# Mutating a nanobody against ribosomal protein bL21

The site on large ribosomal subunit protein bL21 from Fervidobacterium nodosum posed a mixed chemical problem. Its strands and loops placed aliphatic side chains, which favor burial, beside aspartates, which are costly to strip of water without a polar partner. The binder was a 115-residue nanobody. All structures and binding changes described here are a computational model's predictions, not experimental observations.

Target sequence, possibly a single domain: MYAIVENGGKQYKVEVGHLLHTEKMNGVAQGDKVVLDKVVLVKTDDGKVLVGKPYLTNVTITGIVVEHARARKILVGQFIPRKGHKTIKGHRQWYTTIKIENIEIK

Starting nanobody: EVQLVESGGGLVQTGDSLRLSCAASGSDIGIYIVAWFRQAPGKQRELVARVGTDGSTEYADFAKVRFTISRDTAKQTVYLQMSSLRPEDTAVYYCAVIGVFGNYWGQGTQVTVSS

The two are predicted to dock like this:
């Protein structure tokens, strides 16, 4: 079983037990339960495909916050995509790692 | 999707108390972390308090003694009880539901504390 979730015009495949790396979430701590919204599609284990219009409202995806971390600075001049910069500049981005705990269809 | 409407803001004097309310619709807020943030003029939005899905609470250092967050899932409402208000607490206060891909925000309610 997997689900497709949407954020910012991009789609992400999520499965129970997998890790999701996101931009840093403010207001959460390690061990917190969080919810993934905007579920576009679920493919069940028996092969059925549930499709949202635009989103499925009967599906709840929960995850656990594993950590907040900064991306390692690997090389001088490494590109990290950013809008609005006048020059190319390497920054270590904060991210939040979430373990997908459950995909529930009600 | 979650929709949030804050209320209870206003003009008060130093030392006063004020209770903000945040009415939620569109989803059960009991499955989310819910928080209050504030933004003073010229400053970045900052966390004030949050309540987790298990009912645990956490506060910014400036709020630990003077503010209390609570949640009533039956009414789908989150509260921020503020006491001993100071001019430094003047800000727009926002209710938020914490999402993995971004928060859901209310429109904000202005709190102004005069000396």
């Amino acid at each position: 079983m997997y689900a497709i979730v949407e954020n910012g015009g991009k789609q992400y495949k999520v499965e129970v037990g997998h890790l999701l790396h996101t931009e840093k979430m403010n207001g959460v701590a390690q061990g917190d339960k969080v919810v993934l919204d905007k579920v576009v599609l679920v493919k069940t284990d028996d092969g059925k495909v549930l499709v949202g219009k635009p989103y499925l409202t009967n599906v709840t995806i929960t995850g656990i916050v594993v950590e907040h971390a900064r991306a390692r600075k690997i090389l001088v001049g490494q590109f990290i995509p950013r809008k609005g910069h006048k020059t190319i500049k390497g920054h270590r981005q904060w991210y939040t790692t979430i373990k997908i705990e459950n995909i529930e269809i009600k | 999707e979650v929709q949030l409407v804050e209320s209870g803001g206003g003009l008060v004097q130093t030392g006063d108390s004020l209770r903000l309310s945040c009415a939620a619709s569109g989803s059960d807020i009991g499955i989310y972390i819910v928080a209050w943030f504030r933004q003073a003029p010229g400053k970045q939005r900052e966390l004030v308090a949050r309540v987790g899905t298990d009912g645990s609470t956490e506060y910014a250092d400036f709020a630990k003694v003077r503010f209390t967050i609570s949640r009533d899932t039956a009414k789908q409402t989150v509260y921020l009880q503020m006491s001993s208000l100071r001019p430094e607490d003047t800000a727009v206060y926002y209710c938020a539901v914490i999402g993995v891909f971004g928060n859901y925000w209310g429109q904000g309610t202005q709190v102004t504390v005069s000396s």

Numbering is sequential along each chain rather than by an antibody scheme, and residues belong to the nanobody unless labelled as the target's. Each mutant was built on and compared with the best design so far, called the incumbent.

## 1. I31L+R50K+Y104L

This mutant came out behind the starting design in the prediction. No reliable pose emerged, so its contacts were unknown. Originally, I31 in CDR1 lay against target V35, R50 in CDR2 bonded to target D32 and the target G27 backbone, and Y104 in CDR3 hydrogen-bonded to target D37. Lysine may have bridged less well than arginine, and leucine had no hydroxyl to offer.

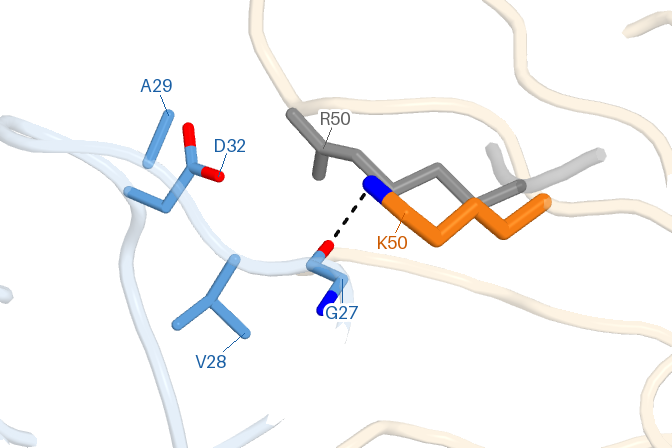
R50K beside target G27, V28, A29 and D32, with the old side chain gray, the new one orange and target residues blue. Here and below, any dashes link polar atoms that lie close in one sampled model; the description keeps to bonds found in a majority of the models.

## 2. D28T+V34T+T53I

The predicted effect was negative, and the complex could not be modelled with confidence. D28 and V34 in CDR1 had made no persistent target contact, while T53 in CDR2 had only grazed target K33. The contacts therefore did not explain the loss, and the starting design was retained.

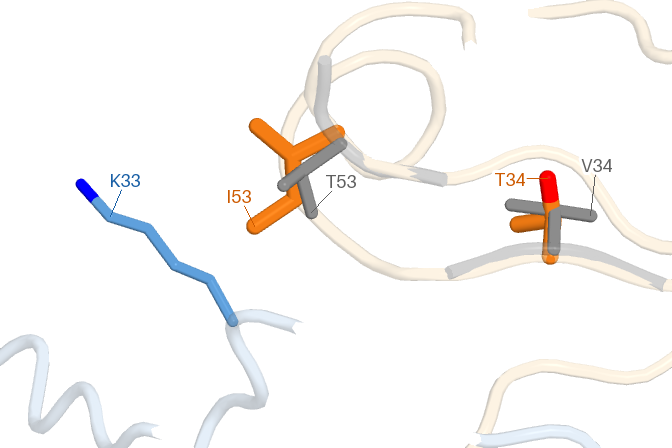
T53I and V34T near target K33, with the mutant overlaid on the earlier pose.

## 3. T53L+G99T+V100F

Predicted affinity fell, again without a dependable pose. T53 and the CDR3 residue G99 had been marginal to the interface, but V100 had nestled among target T22, M25, V34, L36 and I98. A phenyl ring may have been too large for that mostly nonpolar pocket, although the other mutations could have contributed.

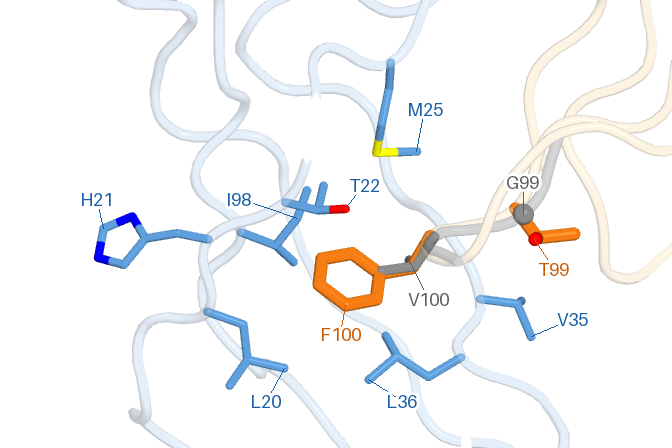
V100F and G99T with target L20, H21, T22, M25, V35, L36 and I98.

## 4. G52R+D54S+G99V

These mutations were predicted to strengthen binding, and the mutant became the incumbent. In CDR2, R52 formed a salt bridge with target D32 where glycine had made no lasting contact, while position 54 stayed off the target. V99 brushed target D37 as well as the target M25 and V35 that glycine had skimmed.

Framework residues F37 and L47 now met target N26 and G27, respectively, and R50 reached target V28, while I31 and I33 lost packing. The gain may have reflected added positive charge or a reseated interface, but no mutation was isolated.

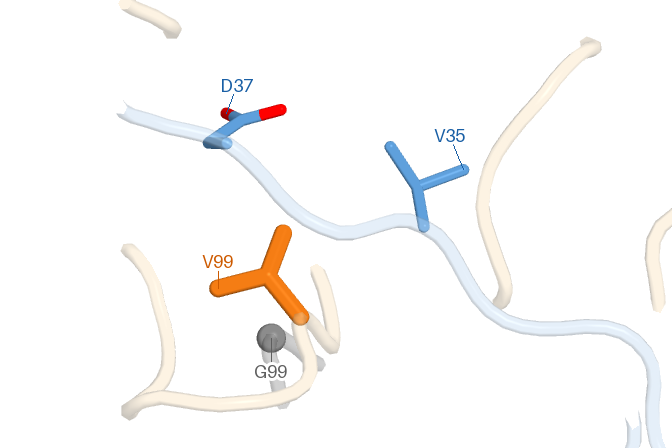
G99V beside target V35 and D37.

## 5. Y32F+F101L+Y104L

This combination was computed to be strongly unfavorable. In CDR1, F32 still rested on target V35 but lacked the tyrosine's hydrogen bond to target D37. L104 likewise lost its bond to that aspartate. In CDR3, F101 had covered target V5, N7, Y12 and L20, whereas leucine lay against target N7, T22 and E23. The framework contacts also disappeared. Stripping polar partners from a carboxylate while shrinking an aromatic anchor plausibly accounted for the loss.

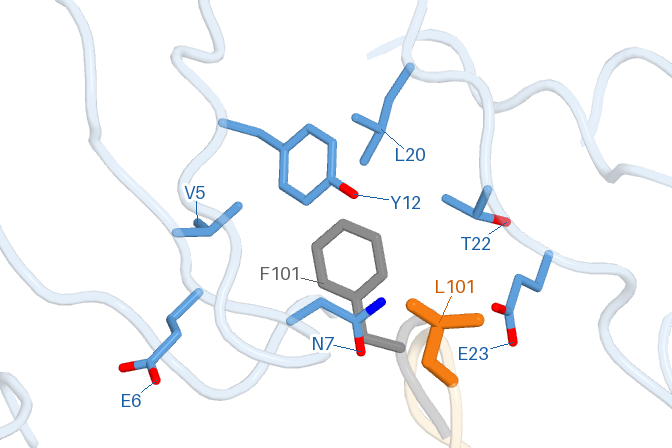
F101L among target V5, E6, N7, Y12, L20, T22 and E23.

## 6. Y32F+I98P

Predicted affinity fell sharply, and the binder's placement was uncertain. Y32F again removed a hydroxyl that had bonded to target D37. I98, at the base of CDR3, had leaned on target V28. Proline there may have both reduced that packing and distorted the backbone leading into the loop.

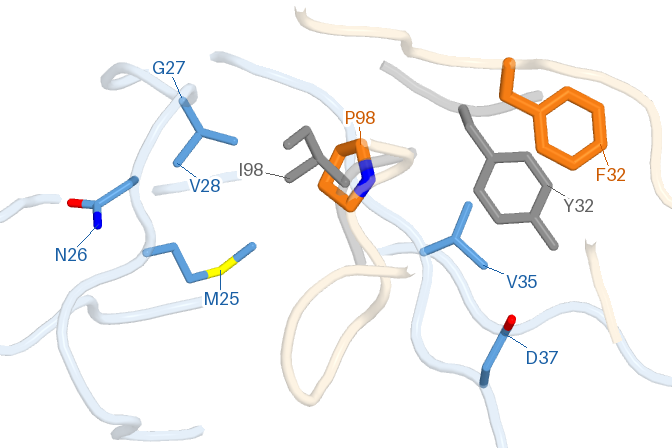
Y32F and I98P overlaid on the earlier pose, near target M25 through V28, V35 and D37.

## 7. V100M+Y104N

The mutant came out far behind in the prediction and yielded no trustworthy pose. Besides filling its pocket, the incumbent's V100 formed a backbone-to-backbone hydrogen bond with target V35. Flexible, unbranched methionine may have supported that strand-like geometry poorly, and asparagine was perhaps too short to replace Y104 at target D37.

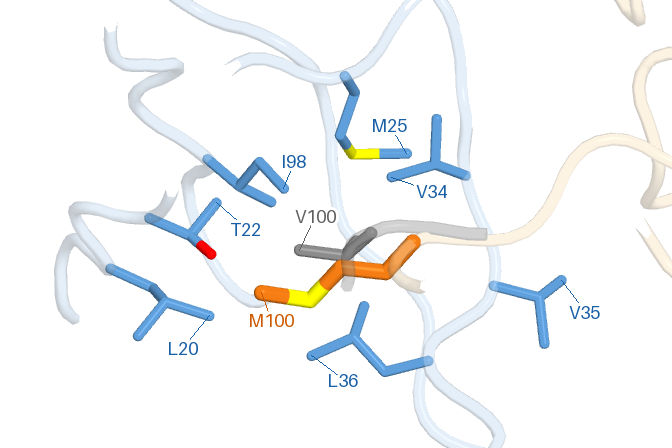
V100M with target L20, T22, M25, V34, V35, L36 and I98.

## 8. T53K+V100I

Predicted affinity was essentially unchanged, so the incumbent stayed. K53 gave up threonine's slight contact with target K33. I100 kept the backbone bond and most of the pocket, exchanging packing against target T22 for target V35, while F101 gained target L36 and lost target Y12. The pocket thus appeared to tolerate a slightly larger side chain that remained β-branched.

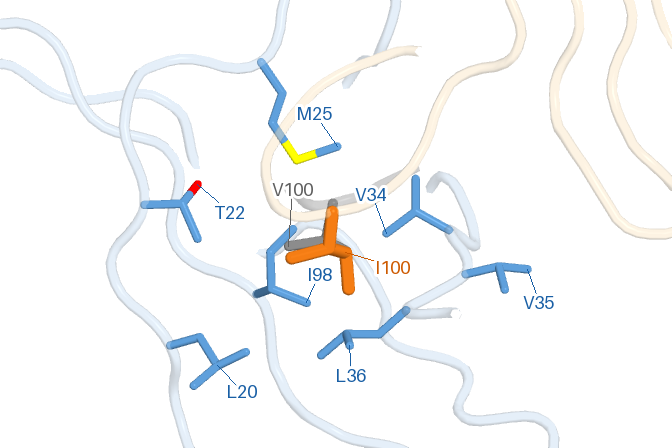
V100I with target L20, T22, M25, V34, V35, L36 and I98.

## 9. Y32H+V100W+F101I

The predicted effect was strongly negative, with no credible pose to inspect. Tryptophan probably overfilled the valine pocket, while isoleucine lacked the broad ring that F101 had laid across the target's strands. Histidine may also have fallen short of target D37, which Y32 had reached. Their separate costs were unresolved.

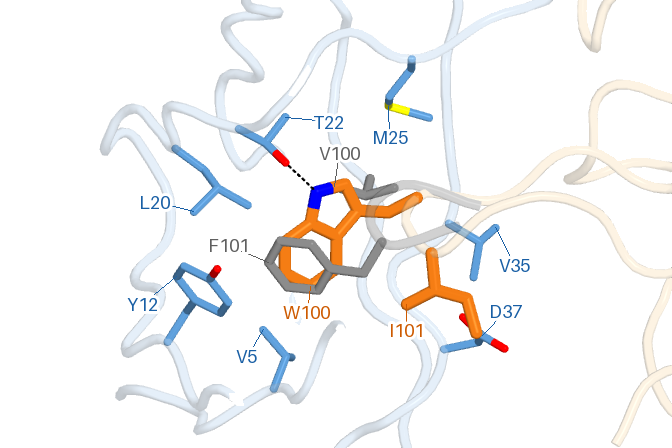
V100W and F101I with target V5, Y12, L20, T22, M25, V35 and D37.

## 10. R52S+V99T+N103D

These mutations were predicted to weaken binding greatly, and no well-defined complex emerged. R52S removed a salt-bridge partner of target D32. In CDR3, V99T added polarity near target M25 and V35, and N103D placed a negative charge where asparagine had grazed target N26. Any of these might have mattered, including the overall shift toward negative charge facing an aspartate-bearing site.

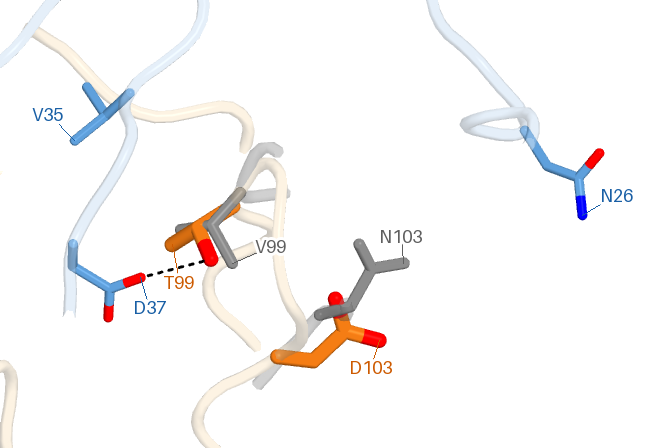
V99T and N103D near target N26, V35 and D37.

## 11. R50H+I98A

This pair was computed to be highly unfavorable, and its pose remained unresolved. R50 had run along target G27 and V28, bonding to the glycine backbone and to target D32. Shorter, mostly neutral histidine was unlikely to do the same. Alanine also removed most of the side chain with which I98 had covered target V28.

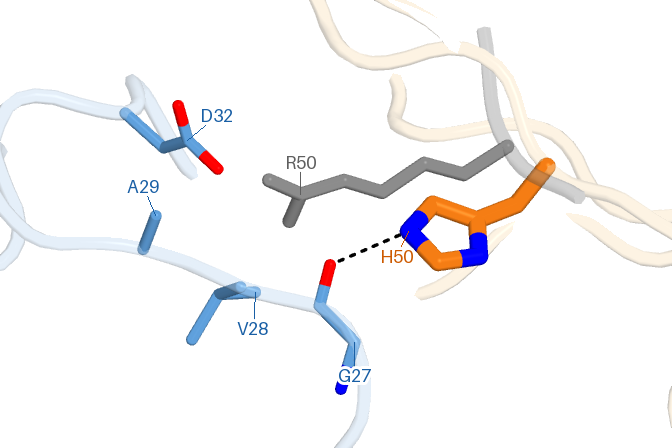
R50H beside target G27, V28, A29 and D32.

## 12. Y32R+I98A

Predicted affinity fell steeply, and the model gave no firm placement. Arginine could in principle have replaced Y32 as a partner for target D37, whereas alanine could hardly have matched I98 against target V28. I98A was shared with the previous mutant, which cast suspicion on it without isolating it.

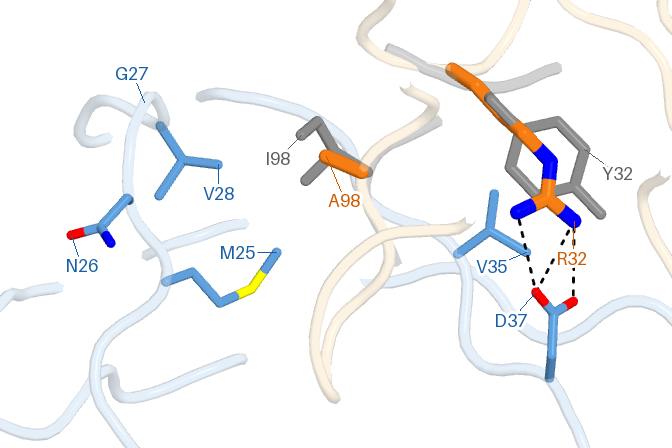
Y32R and I98A near target M25 through V28, V35 and D37.

## 13. I31F+I98Y+F101L

The mutant came out behind the incumbent in the prediction. F31 settled against target T60, which isoleucine had only skimmed, and Y98 added target G27 to the existing contact with target V28. However, L101 again left target V5, Y12 and L20, touching target N7 and T22 instead. The framework contacts and R50's packing on target V28 were lost too. The new rings apparently did not compensate, or themselves displaced the binder.

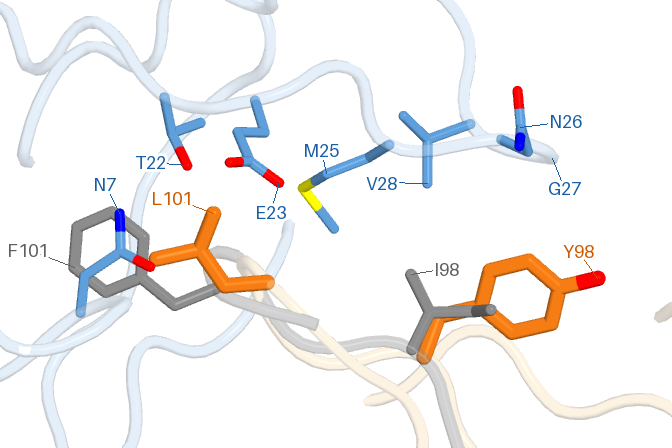
F101L and I98Y with target N7, T22, E23 and M25 through V28.

## 14. R52S+E58D

The predicted effect was positive, and both CDR2 mutations were carried forward. S52 gave up the salt bridge to target D32, and neither residue at position 58 made steady contact. I33 regained target V28, while R50 lost that contact and its bond to the target G27 backbone but still paired with target D32.

These changes did not clearly explain the gain. They did suggest that R52 was dispensable, pointing to V99T or N103D as the likelier liability in mutant 10.

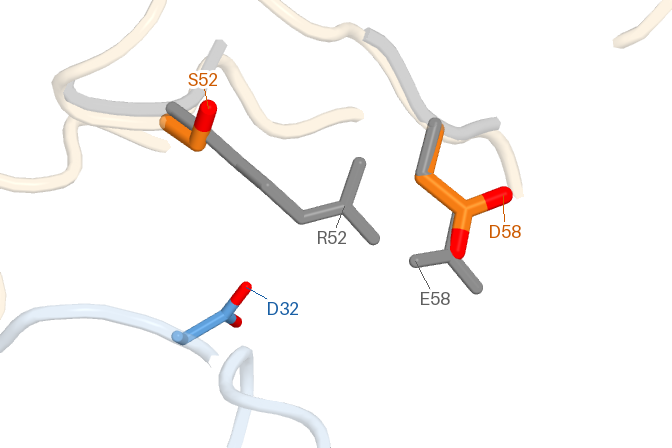
R52S and E58D with target D32.

## 15. I33V+Y104G

This pair was predicted to weaken binding. In CDR1, V33 preserved isoleucine's contacts with target V28 and D32. Glycine, in contrast, lost both the packing and the hydrogen bond that Y104 had made with target D37, and F37 parted from target N26. The missing tyrosine was the more probable cause.

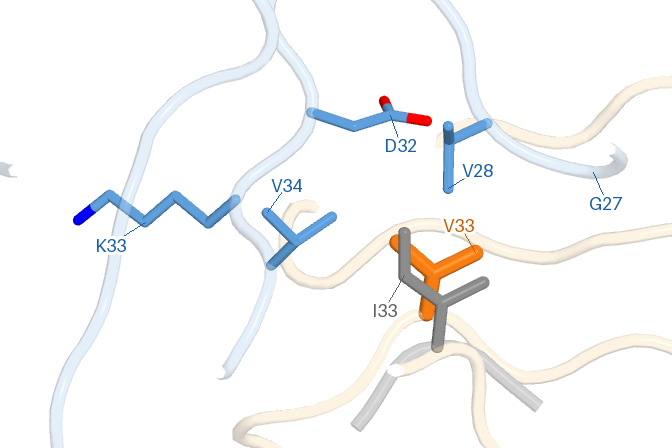
I33V near target G27, V28, D32, K33 and V34.

## 16. Y32R+I33P

Predicted affinity rose, making this mutant the incumbent. R32 stayed against target V35 and replaced tyrosine's hydrogen bond to target D37 with a salt bridge. P33 kept target V28 and exchanged target D32 for the nonpolar target V34. R50 regained target V28, while V100 lost target T22.

Charge pairing and a stiffer CDR1 may both have helped. Because Y32R had fared poorly alongside I98A, its value seemed to depend on the surrounding residues.

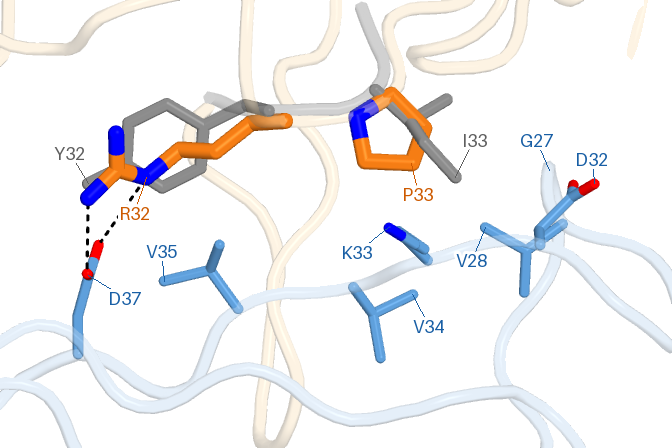
I33P and Y32R with target G27, V28, D32 through V35, and D37.

## 17. R32P+R50K+Y104L

The combination was computed to be severely unfavorable and produced no reliable pose. R32P and Y104L removed the side chains that had bonded to target D37. R50K kept its charge but lost the guanidinium of an arginine that had lain along target G27, V28 and A29 while pairing with target D32. Both aspartates were probably left less well satisfied.

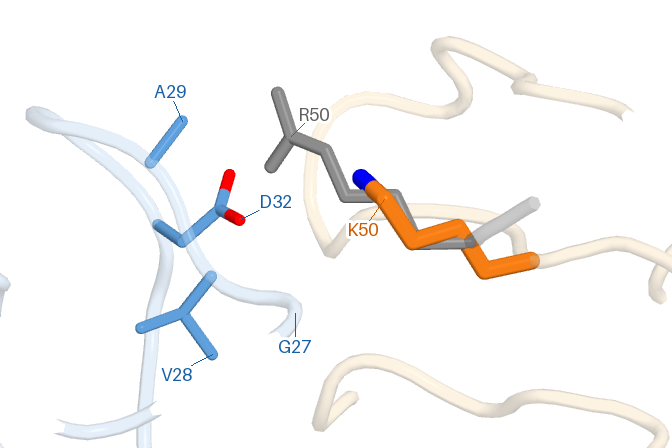
R50K beside target G27, V28, A29 and D32.

## What the predictions favored

The best design was mutant 16, which carried Y32R+I33P+G52S+D54S+E58D+G99V relative to the start. It came out far ahead of that design in the prediction, with a confidently modelled interface.

Final nanobody: EVQLVESGGGLVQTGDSLRLSCAASGSDIGIRPVAWFRQAPGKQRELVARVSTSGSTDYADFAKVRFTISRDTAKQTVYLQMSSLRPEDTAVYYCAVIVVFGNYWGQGTQVTVSS

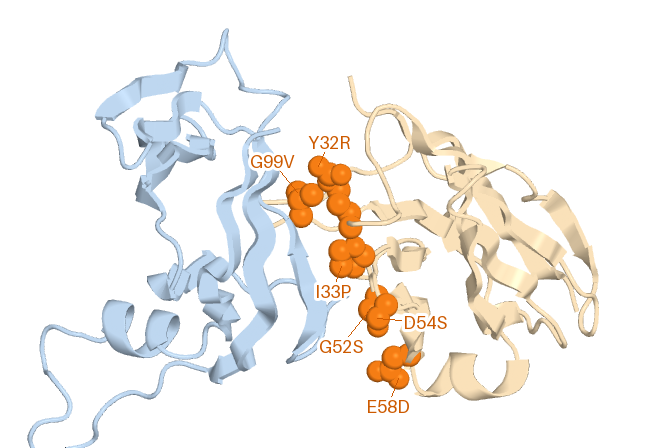
The final complex, with the target pale blue, the binder pale orange and side chains differing from the start as orange spheres.

Because mutations were always combined, the preferences at individual positions were inferences. The predictions favored a nonpolar CDR3 core: valine or isoleucine at 100, filling the pocket of target M25, V34 and L36 while pairing backbones with target V35, and phenylalanine at 101 across target V5, N7, Y12, L20 and T22. Around it, I98 and P33 covered target V28, I31 met target V35, and framework F37 and L47 rested on target N26 and G27.

The target's aspartates were best served by long polar side chains: R50 for target D32, and Y104 with arginine or tyrosine at 32 for target D37. A second arginine at 52 was unnecessary. The predictions disfavored mutants with aromatics or methionine at 100, aliphatic residues at 101, replacements for R50, I98 or Y104, or phenylalanine, histidine or proline at 32.